Side-chain changes in a minibinder against a DUF1569 domain-containing protein

The target is a DUF1569 domain-containing protein from Burkholderiales, with the sequence: MSRLQWRDFEAVLAGLEALPRASLPAVVEGRTLAQALLHGAQGIEYSMRGFPQPKPRWFQLTLGALAFSVFRRRGWMSHDRRAPVPGEPAPPADADEAQALARLQSAIAAFRAWPGPWSPHFAYGALDRAGHEQAHAMHLADHVQAFLGD

The starting design is a minibinder of 80 residues: DEFIDALREFMDILREARDDGFIDDEEYREYAEEVREALRAYERHGEEGAHEALAALARLTLRVLRRARRRERRRRRHHQ

This is the structural model for those sequences.
């Protein structure tokens, strides 16, 4: 199966609509699909409100800068899907897919209306709107990819 | 150790960069050796080694990205 390449939120929303959700595994790499969508939505919210525990600047200027450059050129990212965003709350055990999708749609709508300033990405550092959008789109794609198989 | 784990992750990203064609095999070997040197400096000298390793890693990151941009500019010229 070819790797999802969601480069913006339009691609995210279209891709999620097309998912065969009823036939996907219930849990992959420690998350249900609902939990993965909430995780992605929360990341989008952090770009506007602030990430709780950003990586140190040396990480952002070295590992983060290199990783993001590779990912955005190829159009997809890879990461430790079990890892939380540092400082994020634990996912709700009883997460509902409809509620998770609604929160994600709400986060995307808020992102599109947000005039700035942008909070530095916890791993990649300072990004503009397009950078934040692509980072979050690729992040969601990688989590959804786990349910489709690598 | 969080710094050592980050250097290992840097090596993984360099490998992915080579596999995806972001850098070539010769560049990968050069860059990987520089990361290994940074790790050795950190292990030999503790706190002073950490400072040296960070400076080296920052210079390496900038060089990797600059070379990739130059390669992209040359490719565009050949398609014009």
């Amino acid at each position: 199966m070819s790797r999802l390449q969601w480069r913006d939120f339009e691609a995210v929303l279209a891709g999620l609509e097309a998912l065969p959700r009823a036939s996907l595994p219930a849990v992959v790499e420690g998350r249900t699909l609902a939990q993965a969508l909430l995780h992605g939505a929360q990341g989008i919210e952090y770009s506007m409100r602030g990430f709780p525990q950003p990586k140190p600047r040396w990480f952002q200027l070295t590992l983060g800068a290199l990783a993001f450059s590779v990912f955005r050129r190829r159009g997809w990212m890879s990461h430790d899907r079990r890892a939380p965003v540092p400082g994020e709350p634990a996912p709700p055990a009883d997460a509902d897919e409809a509620q998770a999708l609604a929160r994600l749609q709400s986060a995307i709508a808020a992102f599109r209306a947000w005039p700035g300033p942008w909070s530095p990405h916890f791993a990649y550092g300072a990004l503009d709107r397009a950078g934040h959008e692509q980072a979050h789109a690729m992040h969601l794609a990688d989590h959804v990819q786990a349910f489709l198989g690598d | 150790d969080e710094f050592i784990d980050a250097l290992r992750e840097f090596m993984d990203i360099l490998r992915e960069a080579r596999d995806d064609g972001f850098i070539d095999d010769e560049e990968y070997r050069e860059y990987a050796e520089e990361v290994r040197e940074a790790l050795r400096a950190y292990e030999r000298h503790g706190e002073e080694g950490a400072h040296e390793a960070l400076a080296a890693l920052a210079r390496l990151t900038l060089r990797v990205l600059r070379r990739a941009r130059r390669r992209e500019r040359r490719r565009r010229r050949h398609h014009q």

Every structure and every verdict on binding here comes from a prediction, and none from a measurement.

The first design makes two changes in the binder's first helix, E9L and E16D, and comes out behind the start in the prediction. Leu9 rests against the target's Leu63, as Glu9 does. Asp16 keeps the salt bridge to target Arg74 but, being one carbon shorter than glutamate, loses the hydrogen bond to target Ser78. That loss may be the cost, although the two changes are not separated.

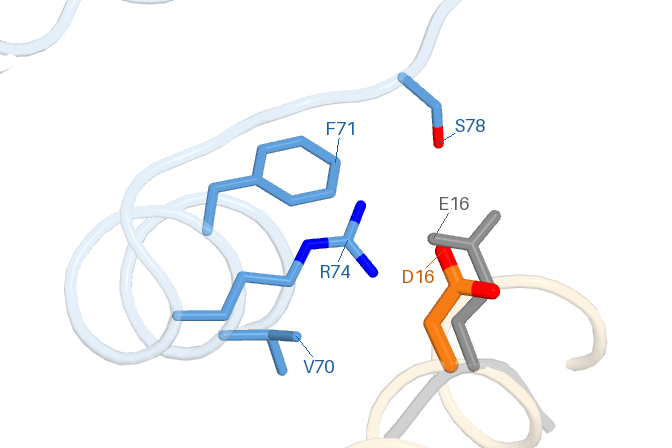
E16D beside target Val70, Phe71, Arg74 and Ser78, with the old side chain in gray, the new one in orange and the target's residues in blue. Each close-up shows one of several predicted models, with close polar atoms joined by dashes; the discussion ignores those that don't recur across predictions.

E16A, made alone on the starting design, is computed to be unfavorable. Alanine gives up both polar links, to target Arg74 and Ser78, and the binder's Leu57 leaves target Thr62. A new salt bridge from binder Glu72 to target Arg73 apparently does not make up the difference.

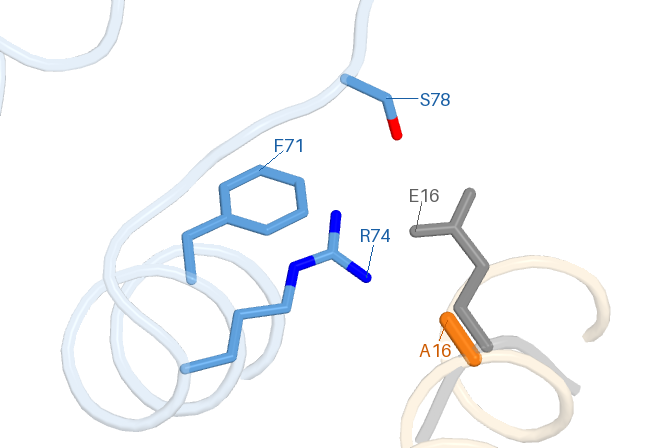
E16A with target Phe71, Arg74 and Ser78.

With F10M and L57F, the design falls far behind in the prediction. In the start, the binder's Phe10 lies across target Thr62, Leu63 and Leu66, while Leu57, on its third helix, meets Thr62. The variant cannot be placed reliably on the target, so its contacts are unknown. Either the loss of a broad ring or the added bulk at position 57 could be responsible.

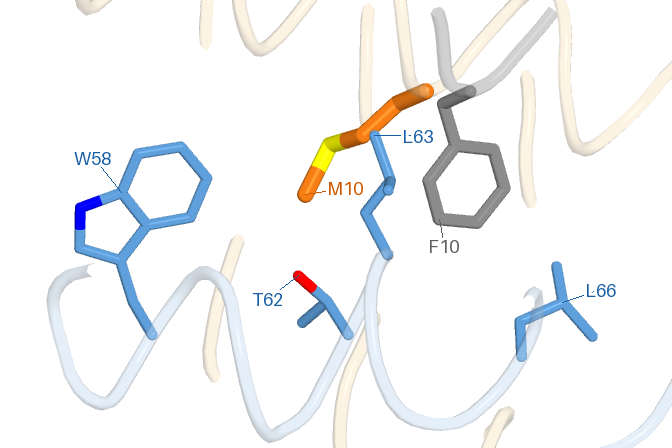
F10M with target Trp58, Thr62, Leu63 and Leu66.

The single change E9V is computed to be strongly unfavorable. The binder's Glu9 leans on target Leu63, and with valine there no dependable complex emerges. Valine might seem a good partner for a leucine, but it branches close to the backbone and suits a helix less well, which may matter here along with the lost charge.

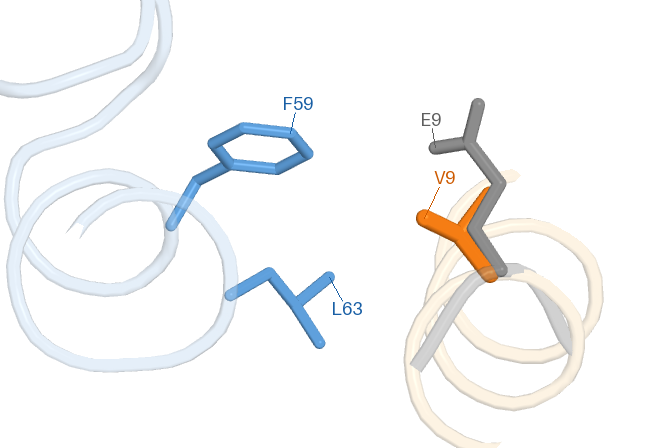
E9V with target Phe59 and Leu63.

Pairing F22L with L57V puts the design far behind the start in the prediction. Phe22 reaches from a binder loop to target Ser69, Val70 and Arg73, and binder Leu57 touches target Thr62. Both replacements stay hydrophobic but are smaller, so they may fall short of these partners. The modelled arrangement is too uncertain to confirm this.

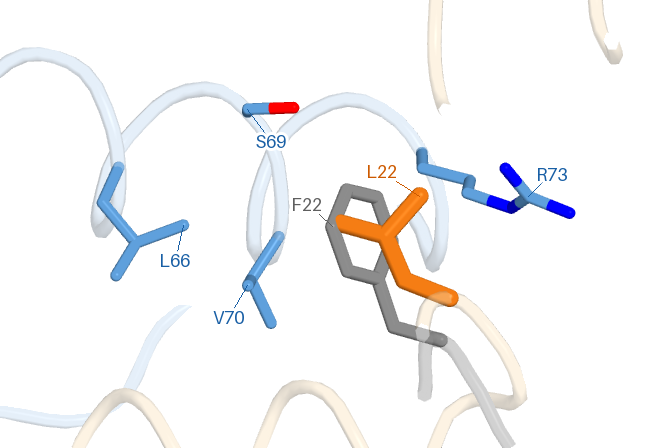
F22L with target Leu66, Ser69, Val70 and Arg73.

The next design combines I13L and E16A, and it comes out behind in the prediction. On the binder's first helix, Leu13 covers the same target residues as isoleucine: Leu63, Leu66 and Ala67. Ala16 again forfeits the links to target Arg74 and Ser78. Since E16A is also unfavorable alone, it is the likelier cause.

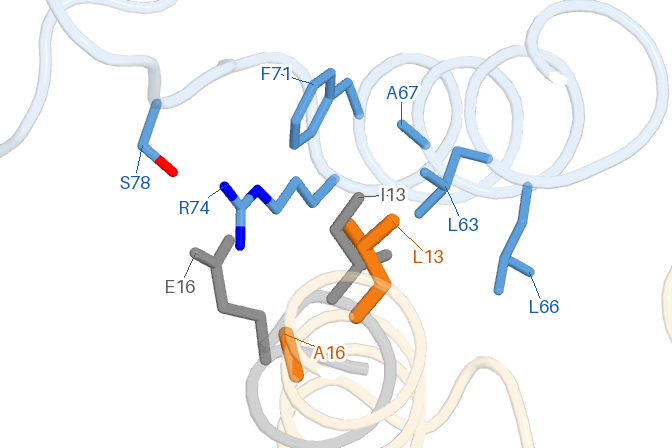
I13L and E16A with target Leu63, Leu66, Ala67, Phe71, Arg74 and Ser78.

I13L together with D24T comes out ahead of the start in the prediction. Leu13 retains the contacts with target Leu63, Leu66 and Ala67, and binder loop position 24 has no lasting contact with the target as either residue. Elsewhere, binder Glu72 gains a salt bridge to target Arg73, while binder Leu14 parts from target Leu66. These contacts do not clearly explain the gain, and neither change can be credited alone. Both are carried forward in what is now the best design so far.

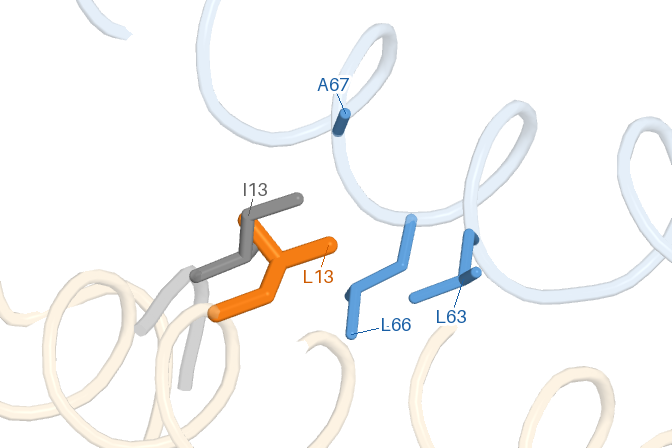
I13L with target Leu63, Leu66 and Ala67.

On this new background, L65T is computed to be highly unfavorable. Leu65, in the binder's third helix, sits against target Ala65 and Leu66, whereas threonine only grazes target Ser69. The binder's Thr61 and Val64 pick up contacts on the vacated patch, but these seem a poor substitute for a long nonpolar side chain.

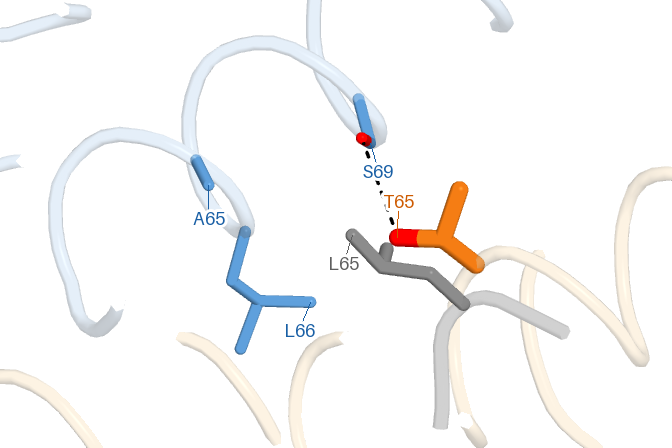
L65T with target Ala65, Leu66 and Ser69.

A17N leaves the design far behind the best design so far in the prediction. Ala17, on the binder's first helix, just brushes target Val70, and the asparagine variant has no trustworthy placement. A larger, polar group may be hard to fit beside a valine, whose side chain offers it no hydrogen bond.

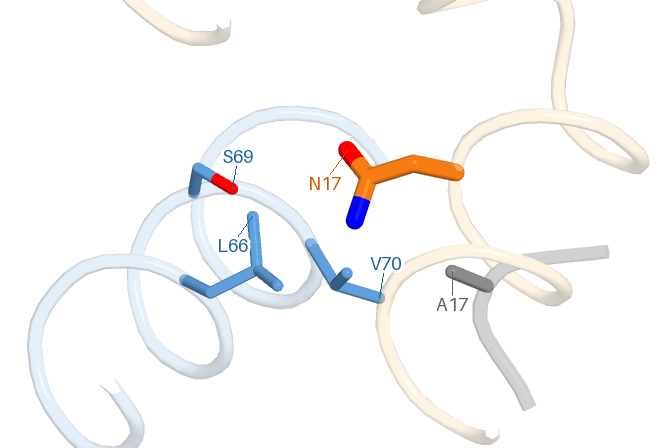
A17N with target Leu66, Ser69 and Val70.

Two changes to valine, L13V and F22V, are together computed to be very unfavorable. They shorten the binder side chains that cover target Leu63, Leu66 and Ala67 and, farther along, Ser69, Val70 and Arg73. No clear binding mode remains in the model. Both designs that shrink Phe22 fare badly, which suggests that its ring matters, though each carries a second change.

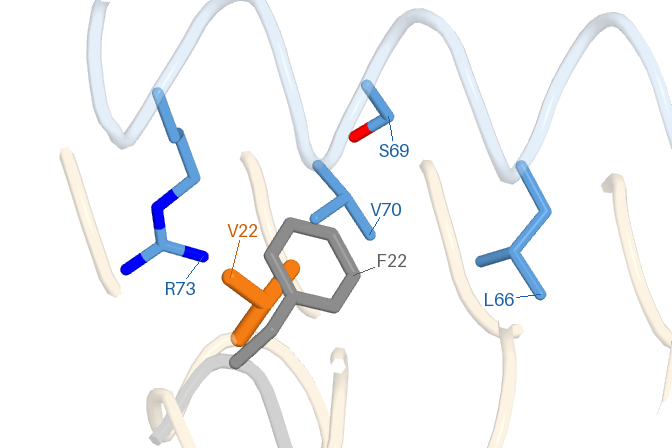
F22V with target Leu66, Ser69, Val70 and Arg73.

A68M, on the binder's third helix, comes out far ahead in the prediction. Alanine makes no consistent contact with the target, but methionine reaches its Ser69, Val70 and Arg73. The long, flexible side chain probably fills unused space against the valine and the nonpolar stem of the arginine. The binder's Phe3, Leu13 and Leu14 also gain contacts with target Trp58, Phe71 and Leu66, respectively, and binder Arg75 no longer lies near the like charge of target Arg73. These shifts appear to outweigh the loss of binder Glu16's hydrogen bond to target Ser78 and of binder Phe22's contact with target Ser69. A68M joins I13L and D24T in the best design so far.

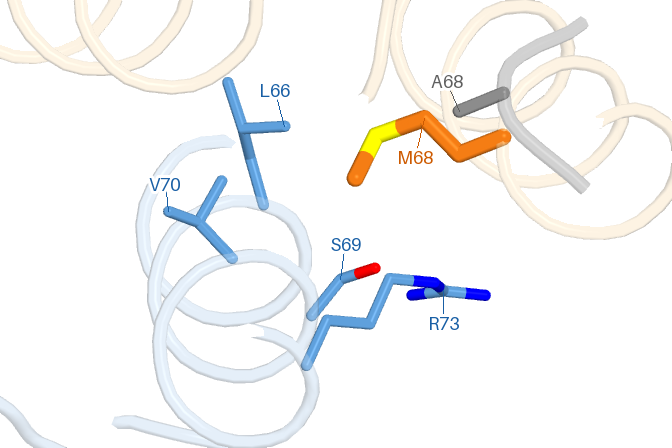
A68M with target Leu66, Ser69, Val70 and Arg73.

Near the beginning of the binder's first helix, E2L and A6G are computed to be strongly unfavorable as a pair. Glu2 and Ala6 both lie against target Trp58, and neither replacement holds that contact. Gly6 only skims target Leu63, which binder Leu13 also leaves. Uncovering the tryptophan is a plausible cost, and glycine may loosen the helix as well.

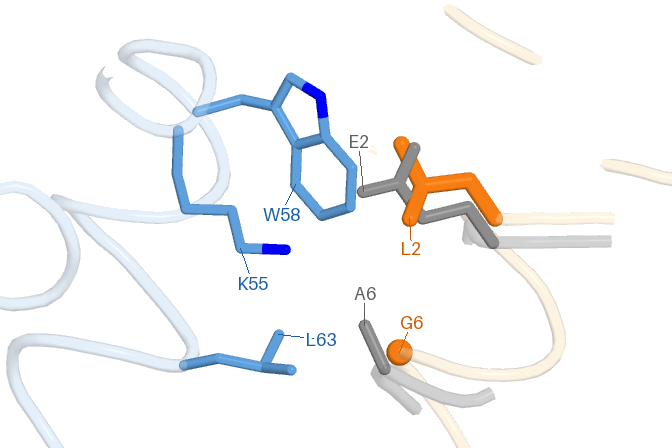
E2L and A6G with target Lys55, Trp58 and Leu63.

A design carrying E2I and L14V comes out behind in the prediction. Ile2 loses target Trp58, and the shorter Val14 hardly reaches target Leu66, which binder Tyr31 now meets. Binder Leu13 also lets go of target Phe71, and binder Met68 of target Ser69 and Val70. Neither leucine nor isoleucine at position 2 keeps glutamate's contact in these paired designs, so greater hydrophobicity alone does not seem to secure the tryptophan.

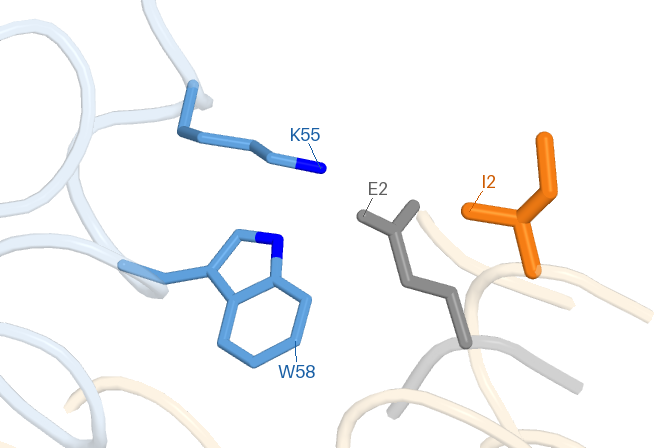
E2I with target Lys55 and Trp58.

L57D by itself is computed to be unfavorable by a wide margin. The binder's Leu57 rests on target Thr62, and with aspartate the complex is no longer modelled with confidence. A likely reason is that a short, charged side chain is costly to take out of water and cannot replace leucine's nonpolar surface.

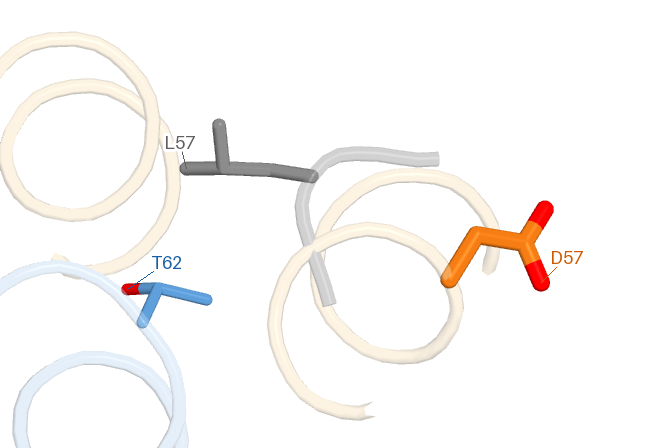
L57D with target Thr62, the variant superimposed on the earlier design's pose.

When L57S is combined with M68F, the result is far behind in the prediction. Serine removes most of the side chain that meets target Thr62, and phenylalanine puts a rigid ring where methionine follows target Ser69, Val70 and Arg73. Either could spoil the fit, and the variant's position is too doubtful to say which.

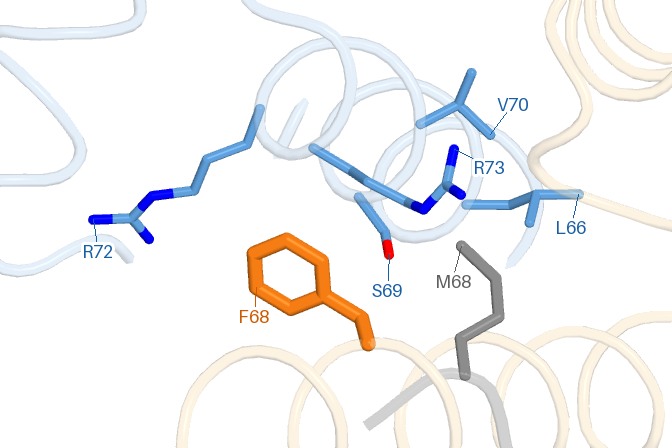
M68F with target Leu66, Ser69, Val70, Arg72 and Arg73.

Introducing L14F and L65F is computed to be highly unfavorable. The two binder leucines converge on target Leu66 from the first and third helices, with Leu65 also touching target Ala65. The variant yields no reliable contacts to compare, but two aromatic rings may well crowd a space that leucines already fill.

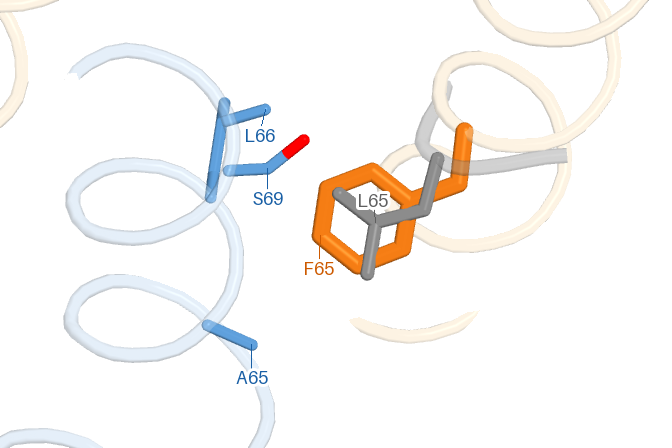
L65F with target Ala65, Leu66 and Ser69.

E2K with L54F ends up far behind the best design so far in the prediction. The binder's Glu2 and, on its third helix, Leu54 both contact target Trp58, and the variant finds no convincing position on the target. Lysine could be repelled by the nearby target Lys55, or phenylalanine could crowd the tryptophan.

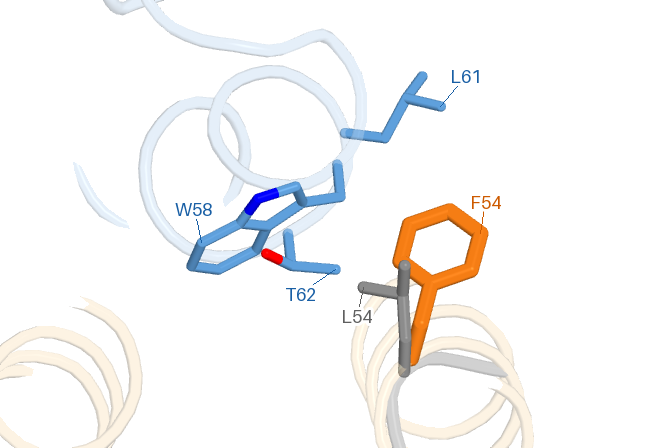
L54F with target Trp58, Leu61 and Thr62.

A6V with L54Q is computed to be favorable. Where Ala6 touches only target Trp58, Val6 also reaches target Phe59 and Leu63. Gln54 stays against Trp58 as leucine does, despite its polar tip. Binder Leu13 loses target Leu63, binder Met68 loses target Val70, and the salt bridge from binder Asp20 to target Arg74 opens. Valine's wider nonpolar coverage is a reasonable explanation for the gain, but no design tests it apart from Gln54. Both changes are kept.

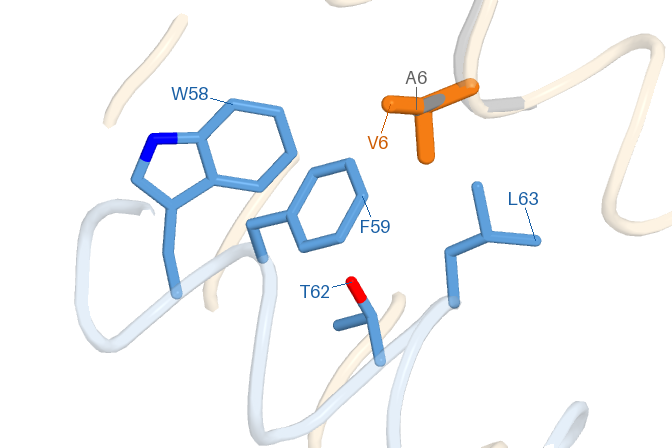
A6V with target Trp58, Phe59, Thr62 and Leu63.

Adding F10G and M68H to that design sends it far behind in the prediction. Phe10 spans target Thr62, Leu63 and Leu66, while glycine makes only a glancing contact with Leu63. His68 meets target Arg73, as methionine does. The binder's Glu9, Leu14 and Phe22 lose target Leu63, Leu66 and Arg74, respectively, although Phe22 regains target Ser69. Polar links return from binder Glu16 to target Ser78 and from binder Asp20 to target Arg74, yet do not rescue the design. The missing ring is the more probable cause, though histidine may contribute.

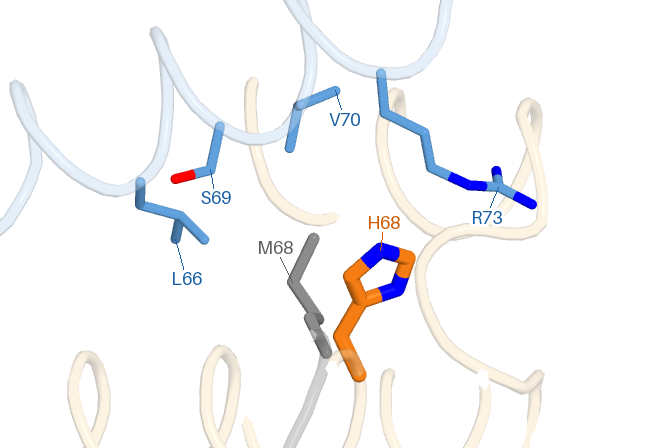
M68H with target Leu66, Ser69, Val70 and Arg73.

The best design overall carries A6V, I13L, D24T, L54Q and A68M. It comes out far ahead of the start in the prediction, and its interface is modelled with confidence.

Its sequence is: DEFIDVLREFMDLLREARDDGFITDEEYREYAEEVREALRAYERHGEEGAHEAQAALARLTLRVLRRMRRRERRRRRHHQ

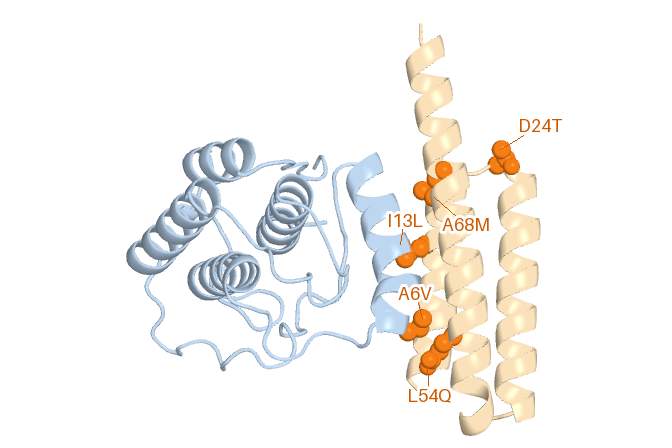
The whole final complex, with the target in pale blue, the binder in pale orange and the side chains that differ from the start as orange spheres.

Taken together, the predictions favor a binder that covers the target's largely nonpolar helical surface, from Trp58 to Arg74, with two helices and a loop. At the center, they favor the binder's aromatic Phe10 over target Thr62, Leu63 and Leu66. Leucines at binder positions 13, 14 and 65 surround target Leu66, while binder Leu57 and Thr61 meet target Thr62. Around target Trp58, the preferred binder residues are Glu2, Phe3, Val6 and Gln54, a mixture of nonpolar and long polar side chains, with Glu9 resting on target Leu63 nearby.

At the other end of the site, the predictions favor a long, flexible methionine at binder position 68, the one gain traced to a single change, and an aromatic ring at position 22 against target Val70, Arg73 and Arg74. Glutamates at binder positions 16 and 72 complement the charges of target Arg74 and Arg73, respectively.

Single changes argue against short polar or charged side chains at binder positions 57 and 65, asparagine in place of the small Ala17, valine at position 9 and removal of the acid at position 16. Paired changes argue, with less certainty about each member, against shrinking the binder's Phe10 or Phe22, replacing Glu2, placing glycine in the first helix, or introducing phenylalanine at positions 14, 54, 57, 65 and 68.